The target is a transglutaminase-like enzyme from Eggerthellaceae, possibly just one domain of it: MDIDFAKKKERRVFNNVKLLIRTYGPENARRIRLRVLEFNTARFLADIPETPPPRRHKLTNRKEEYAVDVKHPFRLVFTPDPASPKSADGAYDISEVTGIIILRVEDYHGN

The starting binder is a nanobody, numbered sequentially along its chain: QVQLVESGGGLVQPGRSLRLSCAASGYSLEYRTLAWYRQAPGKQRELVASITYDGETNYADSVKGRFTISRDNGKNTVYLQMNSLKPEDTAVYYCNVWDSDYWGQGTQVTVSS

In silico complex, binder last:
């Protein structure tokens, strides 16, 4: 899938392994790189498993935010590219989503 | 089809104000960083202001304190409030979804006496 970033800082950090390690620590950096590789390899968002290790899931209380696991208790939060096809009810059809936007790395409490 | 449409440009005297708007259709702005750029004749396009999806703002030094970027996700619109306009602010102003190929067609702002 195509991977974009919501903010300049995250794009810079994710594209520099030394800066990724400095920002998130070595274990989170390793897991973030695995999730990014999985995003790059997958054709559609639906191809990212809902089972571990990624455990893709939609966030509650957020309209169009999804997460995958990194080092517990942290998660990588992203949203479908808004140019992606939507179903008749206005929700994204994740079987046809080919691009995502990385938002942030957070713990599962939003901190 | 994704469209960004700027409006609110015009001819104004120095010291006056303008409010630019950029409305998106076919594309939700909610989770994107939005930017205003400007290009004067014979110059490179320059960043004027940006606003992140969670509200962090950044401004060019030449406009800091005079210009304010804002967004209204409910209207799928980004704004640029331009106060204390100077002849040096004369340019075509473009809205952009940052880190994308999505650009408006631009709106002309002319500041002259």
């Amino acid at each position: 899938m195509d991977i974009d970033f919501a903010k300049k800082k995250e794009r810079r950090v994710f594209n520099n392994v030394k800066l990724l390690i400095r920002t998130y620590g070595p274990e989170n950096a390793r897991r973030i790189r695995l999730r990014v590789l999985e995003f790059n390899t997958a054709r559609f968002l639906a191809d990212i498993p809902e089972t571990p290790p990624p455990r893709r899931h939609k966030l509650t209380n957020r309209k169009e935010e999804y997460a995958v696991d990194v080092k517990h208790p942290f998660r990588l939060v992203f949203t479908p590219d808004p140019a992606s096809p939507k179903s008749a009810d206005g929700a994204y059809d994740i079987s046809e989503v080919t691009g995502i936007i990385i938002l942030r790395v957070e713990d599962y409490h939003g901190n | 089809q994704v469209q960004l449409v700027e409006s609110g440009g015009g001819l104004v005297q120095p010291g006056r104000s303008l409010r630019l708007s950029c409305a998106a259709s076919g594309y939700s702005l909610e989770y994107r960083t939005l930017a205003w750029y400007r290009q004067a004749p014979g110059k490179q396009r320059e960043l004027v202001a940006s606003i992140t999806y969670d509200g962090e703002t950044n401004y060019a030094d030449s406009v800091k304190g005079r210009f304010t970027i804002s967004r209204d996700n409910g209207k799928n619109t980004v704004y640029l409030q331009m106060n204390s306009l100077k002849p040096e602010d004369t340019a075509v102003y473009y809205c952009n979804v940052w880190d994308s190929d999505y650009w408006g067609q631009g709106t002309q702002v002319t500041v002259s006496s």

All structures and effects on binding described here come from computer modelling, not from measurement.

## Mutant 1: T52K

T52K makes the nanobody a much poorer predicted binder than the starting design, which serves as the first baseline. T52, in CDR2, rests against the target's K7, and with lysine in its place the model finds no reliable binding arrangement. A long side chain may not fit where the compact threonine sits, and this one also brings a positive charge toward K7.

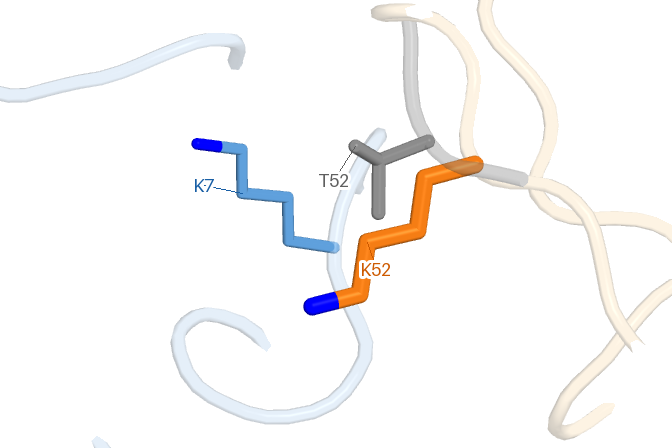
T52K beside the target's K7, with the old side chain in gray, the new one in orange and target residues in blue. These views use one predicted model apiece and draw its polar contacts as dashes; the text counts only contacts that most of the models share.

## Mutant 2: Y102Q

With Y102Q, the design is a far poorer predicted binder. Y102, in CDR3, only grazes the target's A83, yet the glutamine mutant cannot be placed on the target with confidence. So faint a contact does not explain the loss. Perhaps a large aromatic ring here supports the binder's own loops.

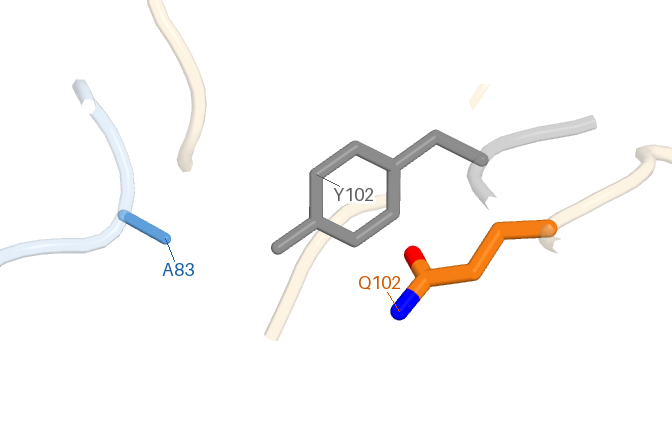
Y102Q, overlaid on the earlier design's pose, with the target's A83.

## Mutant 3: D99N

The D99N mutant is a better predicted binder. D99, in CDR3, forms a salt bridge with the target's R11 but also lies close to the target's D4, which shares its negative charge. Asparagine keeps the shape and drops the charge: it still lies against R11 and now hydrogen bonds to both R11 and D4. The binder's R32 also gains a salt bridge to D4.

A neutral amide can both donate and accept hydrogen bonds, which probably suits a spot flanked by opposite charges. D99N is carried forward into the baseline.

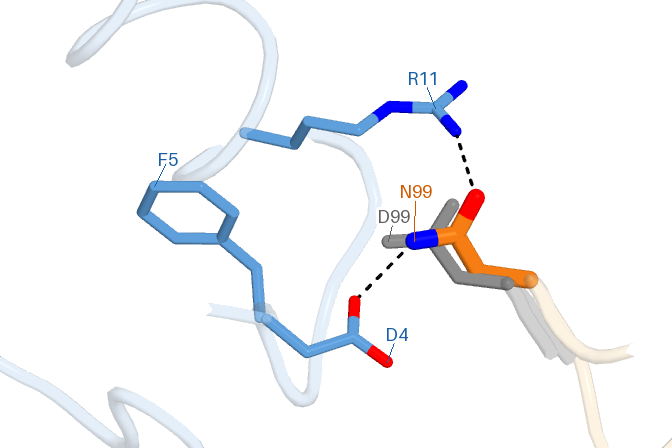
D99N with the target's D4, F5 and R11.

## Mutant 4: W98P

W98P yields a much poorer predicted binder. In the baseline, this CDR3 tryptophan spreads across the target's A6, K7, K8 and R11, where its broad ring can cover the hydrocarbon stems of the charged side chains. The proline mutant has no dependable modelled complex. Proline removes most of that surface and constrains the backbone, and either effect could be responsible.

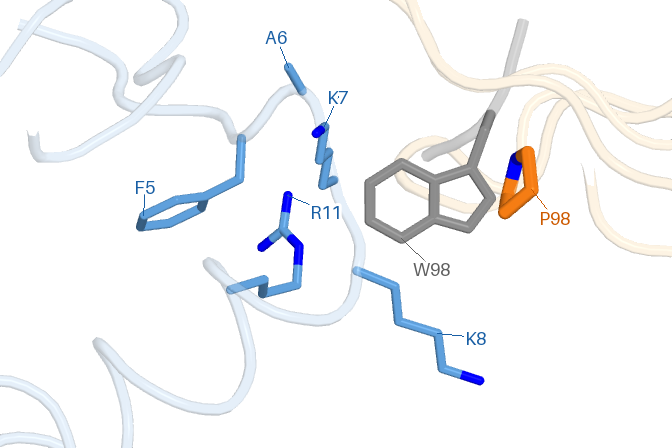
W98P with the target's F5, A6, K7, K8 and R11.

## Mutant 5: E30S

Mutating E30 to serine, E30S, gives a far poorer predicted binder. The glutamate, in CDR1, just brushes the target's K63, while serine makes no consistent contact with the target. The shorter reach may matter, but the loss of such a marginal contact hardly accounts for a drop this large.

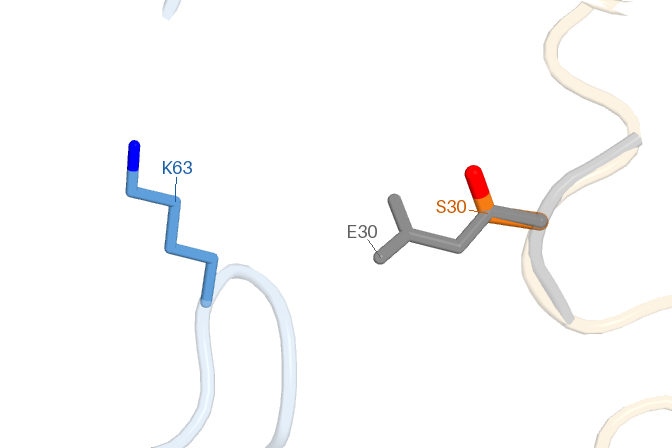
E30S with the target's K63.

## Mutant 6: N99G

N99G is a much poorer predicted binder than the baseline. Glycine has no side chain to take over asparagine's hydrogen bonds to the target's D4 and R11, and the model no longer settles on a binding mode. This suggests that the benefit of asparagine involves its own contacts as well as the absence of a charge. Glycine may also loosen CDR3.

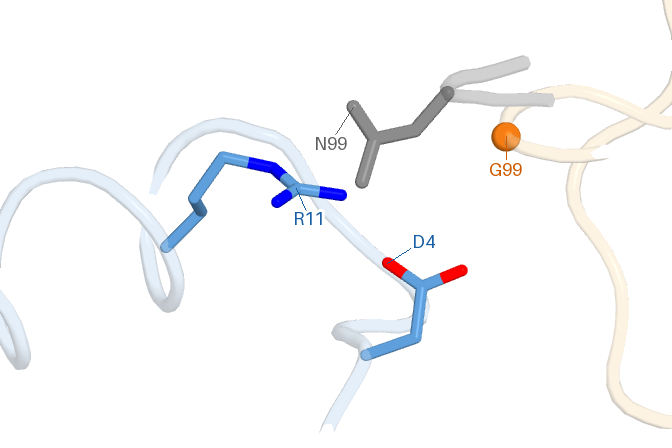
N99G with the target's D4 and R11.

## Mutant 7: T33Y

The mutation T33Y leaves a far poorer predicted binder. T33, in CDR1, hydrogen bonds to the backbone of the target's A6, and with tyrosine no trustworthy complex emerges. Reaching a backbone with so short a side chain requires a close approach. Tyrosine also has a hydroxyl, but carries it beyond a bulky ring that probably has no room here.

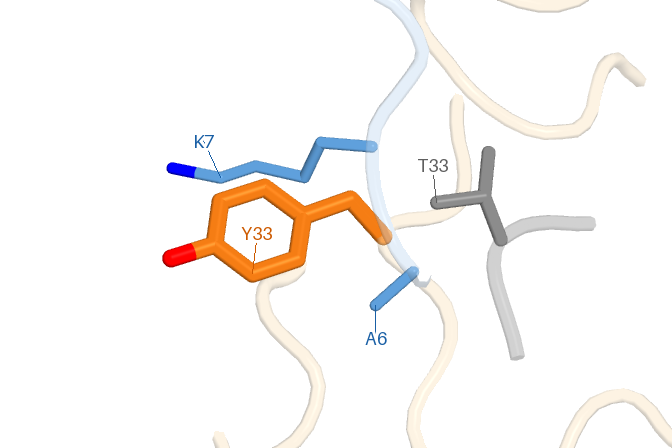
T33Y with the target's A6 and K7.

## Mutant 8: Y53L

With Y53L in CDR2, the nanobody is a much poorer predicted binder. In the baseline, Y53 lies against the target's A6, K7 and L103 and hydrogen bonds to its R104. The leucine mutant's placement is uncertain. Leucine is hydrophobic but has neither the flat ring nor the hydroxyl, and this mutant cannot tell us which is missed more.

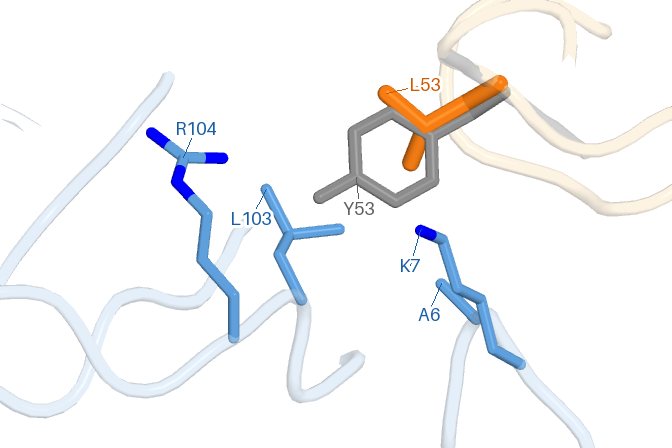
Y53L, overlaid on the earlier design's pose, with the target's A6, K7, L103 and R104.

## Mutant 9: E30Q

E30Q is about as good a predicted binder as the baseline, and is not carried forward. Glutamine skims the target's K63 just as glutamate does. The negative charge therefore seems dispensable, even near a lysine. Taken together with E30S, this suggests that side-chain length or shape matters more at this position.

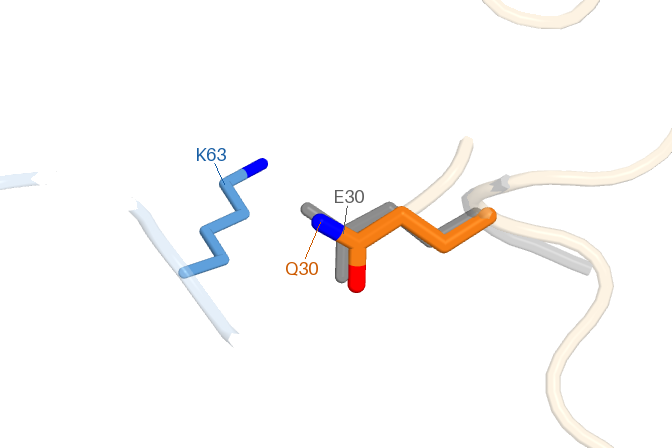
E30Q with the target's K63.

## Mutant 10: N99E

The N99E mutant is a far poorer predicted binder. In place of asparagine's two hydrogen-bonding partners, glutamate has a salt bridge to the target's R11 and an unfavorable neighbor in the target's D4, much as the original aspartate did. Elsewhere, the binder's Y53 loses its hydrogen bond to the target's R104, and the binder's W98 loses contact with R11. The longer acid may both revive the repulsion and push the surrounding interface out of position.

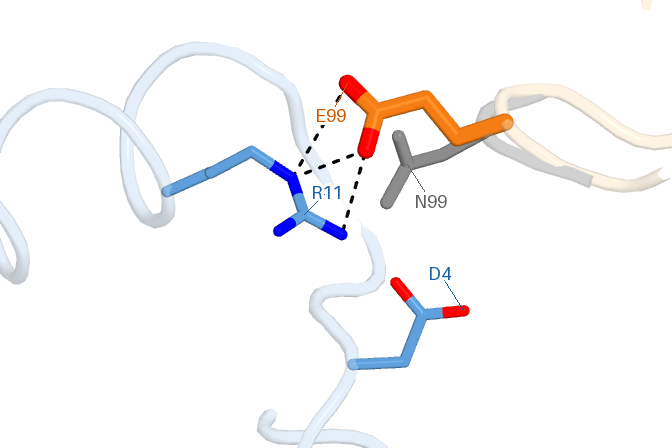
N99E with the target's D4 and R11.

## Mutant 11: R32K

R32K produces a much poorer predicted binder. R32, in CDR1, forms a salt bridge with the target's D4 and leans on its I101. Lysine preserves the positive charge, yet the model cannot dock this mutant convincingly. Arginine reaches farther and ends in a flat group able to make several hydrogen bonds, so geometry probably counts here along with charge.

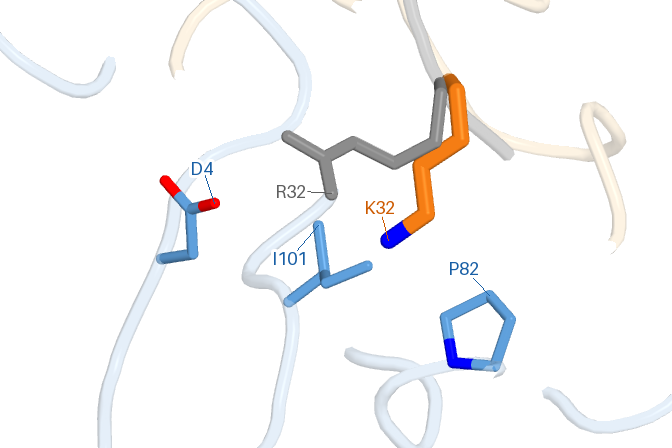
R32K, overlaid on the earlier design's pose, with the target's D4, P82 and I101.

## Mutant 12: Y27T

A far poorer predicted binder results from Y27T. The CDR1 tyrosine sits against P82 and A83 in a target loop, whereas threonine keeps only a glancing contact with P82. Aromatic rings often stack well on proline, and threonine is probably too small to cover this patch.

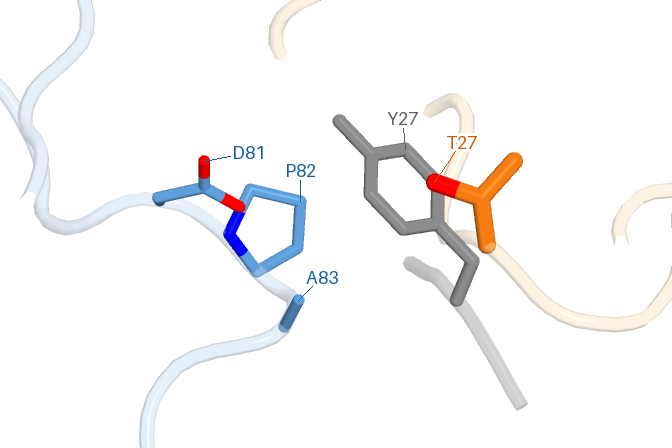
Y27T with the target's D81, P82 and A83.

## Mutant 13: Y31W

Y31W makes a much poorer predicted binder. In the baseline, Y31 of CDR1 nestles among the target's K63, E65, T79 and L103, hydrogen bonding to E65 and to the backbone of K63. With tryptophan, no credible bound arrangement is found. The site appears to need more than aromatic character: tryptophan is wider and lacks the hydroxyl that lets tyrosine both donate and accept hydrogen bonds.

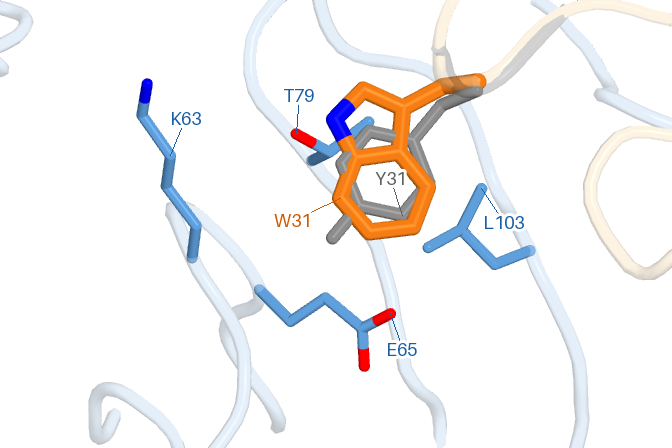
Y31W with the target's K63, E65, T79 and L103.

## Mutant 14: N99A

Alanine at position 99, N99A, gives a far poorer predicted binder. Its methyl group cannot replace the hydrogen bonds to the target's D4 and R11, and the modelled complex becomes unreliable. Alanine does not loosen a backbone as glycine does, so the two mutants together point to the missing amide as the likely cause.

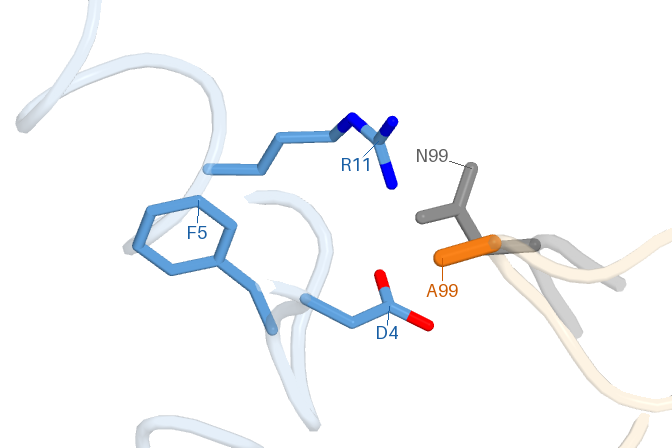
N99A with the target's D4, F5 and R11.

## Mutant 15: Y102W

With Y102W, the design is a better predicted binder. Tyrosine makes only a faint contact with the target's A83, and tryptophan makes no persistent target contact at all. The differences appear in CDR1: the binder's Y27 gains a hydrogen bond to the target's D81 and its S28 comes to rest on the target's P82, while its R32 loses contact with the target's I101.

The effect thus looks indirect. A large ring may help position the neighboring loop, which would also fit the result with glutamine. Y102W joins D99N in the baseline.

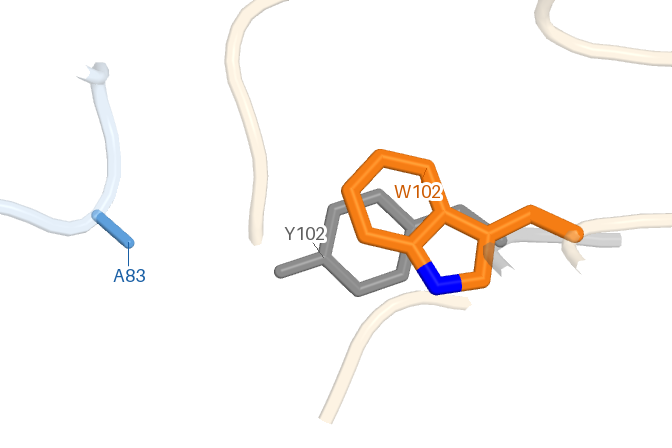
Y102W with the target's A83.

## Mutant 16: T33Y

Made this time on the D99N/Y102W baseline, T33Y is again a much poorer predicted binder. Threonine still hydrogen bonds to the backbone of the target's A6, and tyrosine again leaves the binding mode unresolved. Seeing the same result on both backgrounds supports the inference that this position has little spare room.

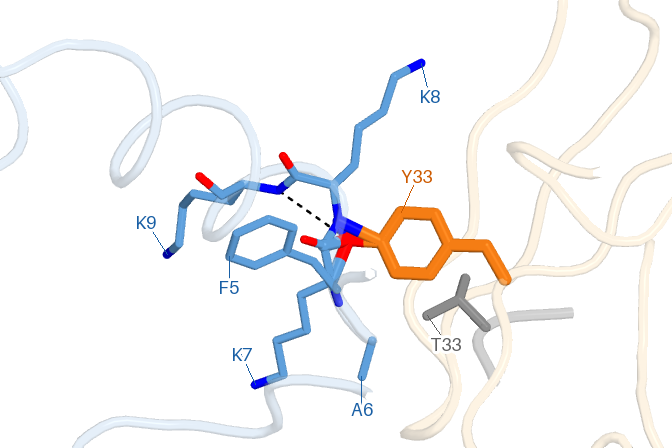
T33Y with the target's F5, A6, K7, K8 and K9.

## Mutant 17: N99R

N99R turns the baseline into a far poorer predicted binder. Where asparagine hydrogen bonds to the target's D4 and R11, arginine lies against both and forms a salt bridge with D4, but brings its positive charge close to R11. This mirrors the acidic side chains: either charge attracts one target residue and repels the other. Arginine's bulk may add to the cost.

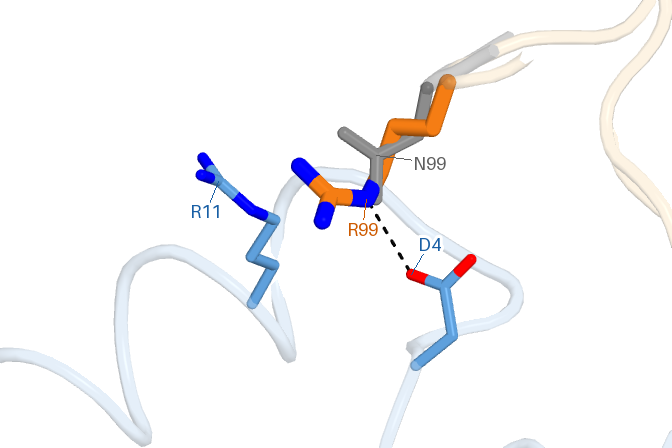
N99R with the target's D4 and R11.

## Mutant 18: T52L

The T52L mutant is a much poorer predicted binder. Threonine's contact with the target's K7 gives way to a complex that the model cannot define with confidence. Leucine is uncharged, so repulsion from K7 cannot explain both this result and T52K. More likely, both replacements are too large, or both miss threonine's hydroxyl and branching near the backbone.

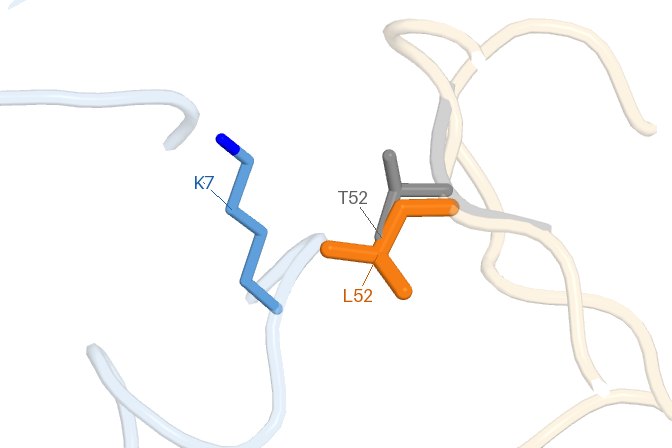
T52L with the target's K7.

## The resulting design

The best design overall is D99N/Y102W. It is a far better predicted binder than the starting nanobody, although its modelled interface is only moderately confident.

Its sequence is: QVQLVESGGGLVQPGRSLRLSCAASGYSLEYRTLAWYRQAPGKQRELVASITYDGETNYADSVKGRFTISRDNGKNTVYLQMNSLKPEDTAVYYCNVWNSDWWGQGTQVTVSS

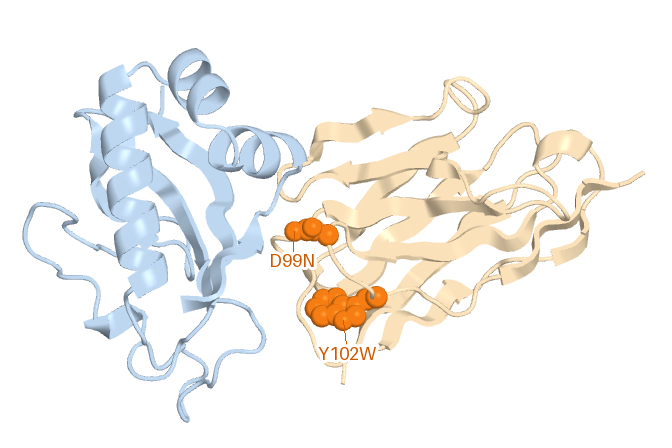
The whole final complex, with the target in pale blue, the binder in pale orange and the side chains that differ from the start as orange spheres.

## What this target wants from a binder

Along the target's stretch from D4 to R11, the predictions favor a broad ring at binder position 98, where tryptophan covers A6, K7, K8 and R11. At position 99 they favor asparagine, neutral and able to hydrogen bond to both D4 and R11. Charge is better supplied by the binder's R32, which pairs with D4. The binder's D54 likewise pairs with the target's K7, though it is never mutated here. Compact threonines are preferred at binder positions 33 and 52, against the A6 backbone and K7 respectively.

Three binder tyrosines carry much of the remaining modelled interface: Y27 on the target's D81, P82 and A83, Y31 on its E65, T79 and L103, and Y53 on its A6, K7, L103 and R104. Each combines ring contact with a hydrogen bond. At the margins, the predictions favor tryptophan at binder position 102, apparently for indirect reasons, and accept either glutamate or glutamine at 30.

They argue against charged or very small residues at binder position 99, bulk at 33 and 52, shortening the side chain at 30, and removing the rings at 27, 53, 98 or 102. Even the conservative-looking R32K and Y31W are disfavored, which suggests that this surface needs the right reach and hydrogen-bond geometry as well as the right class of side chain.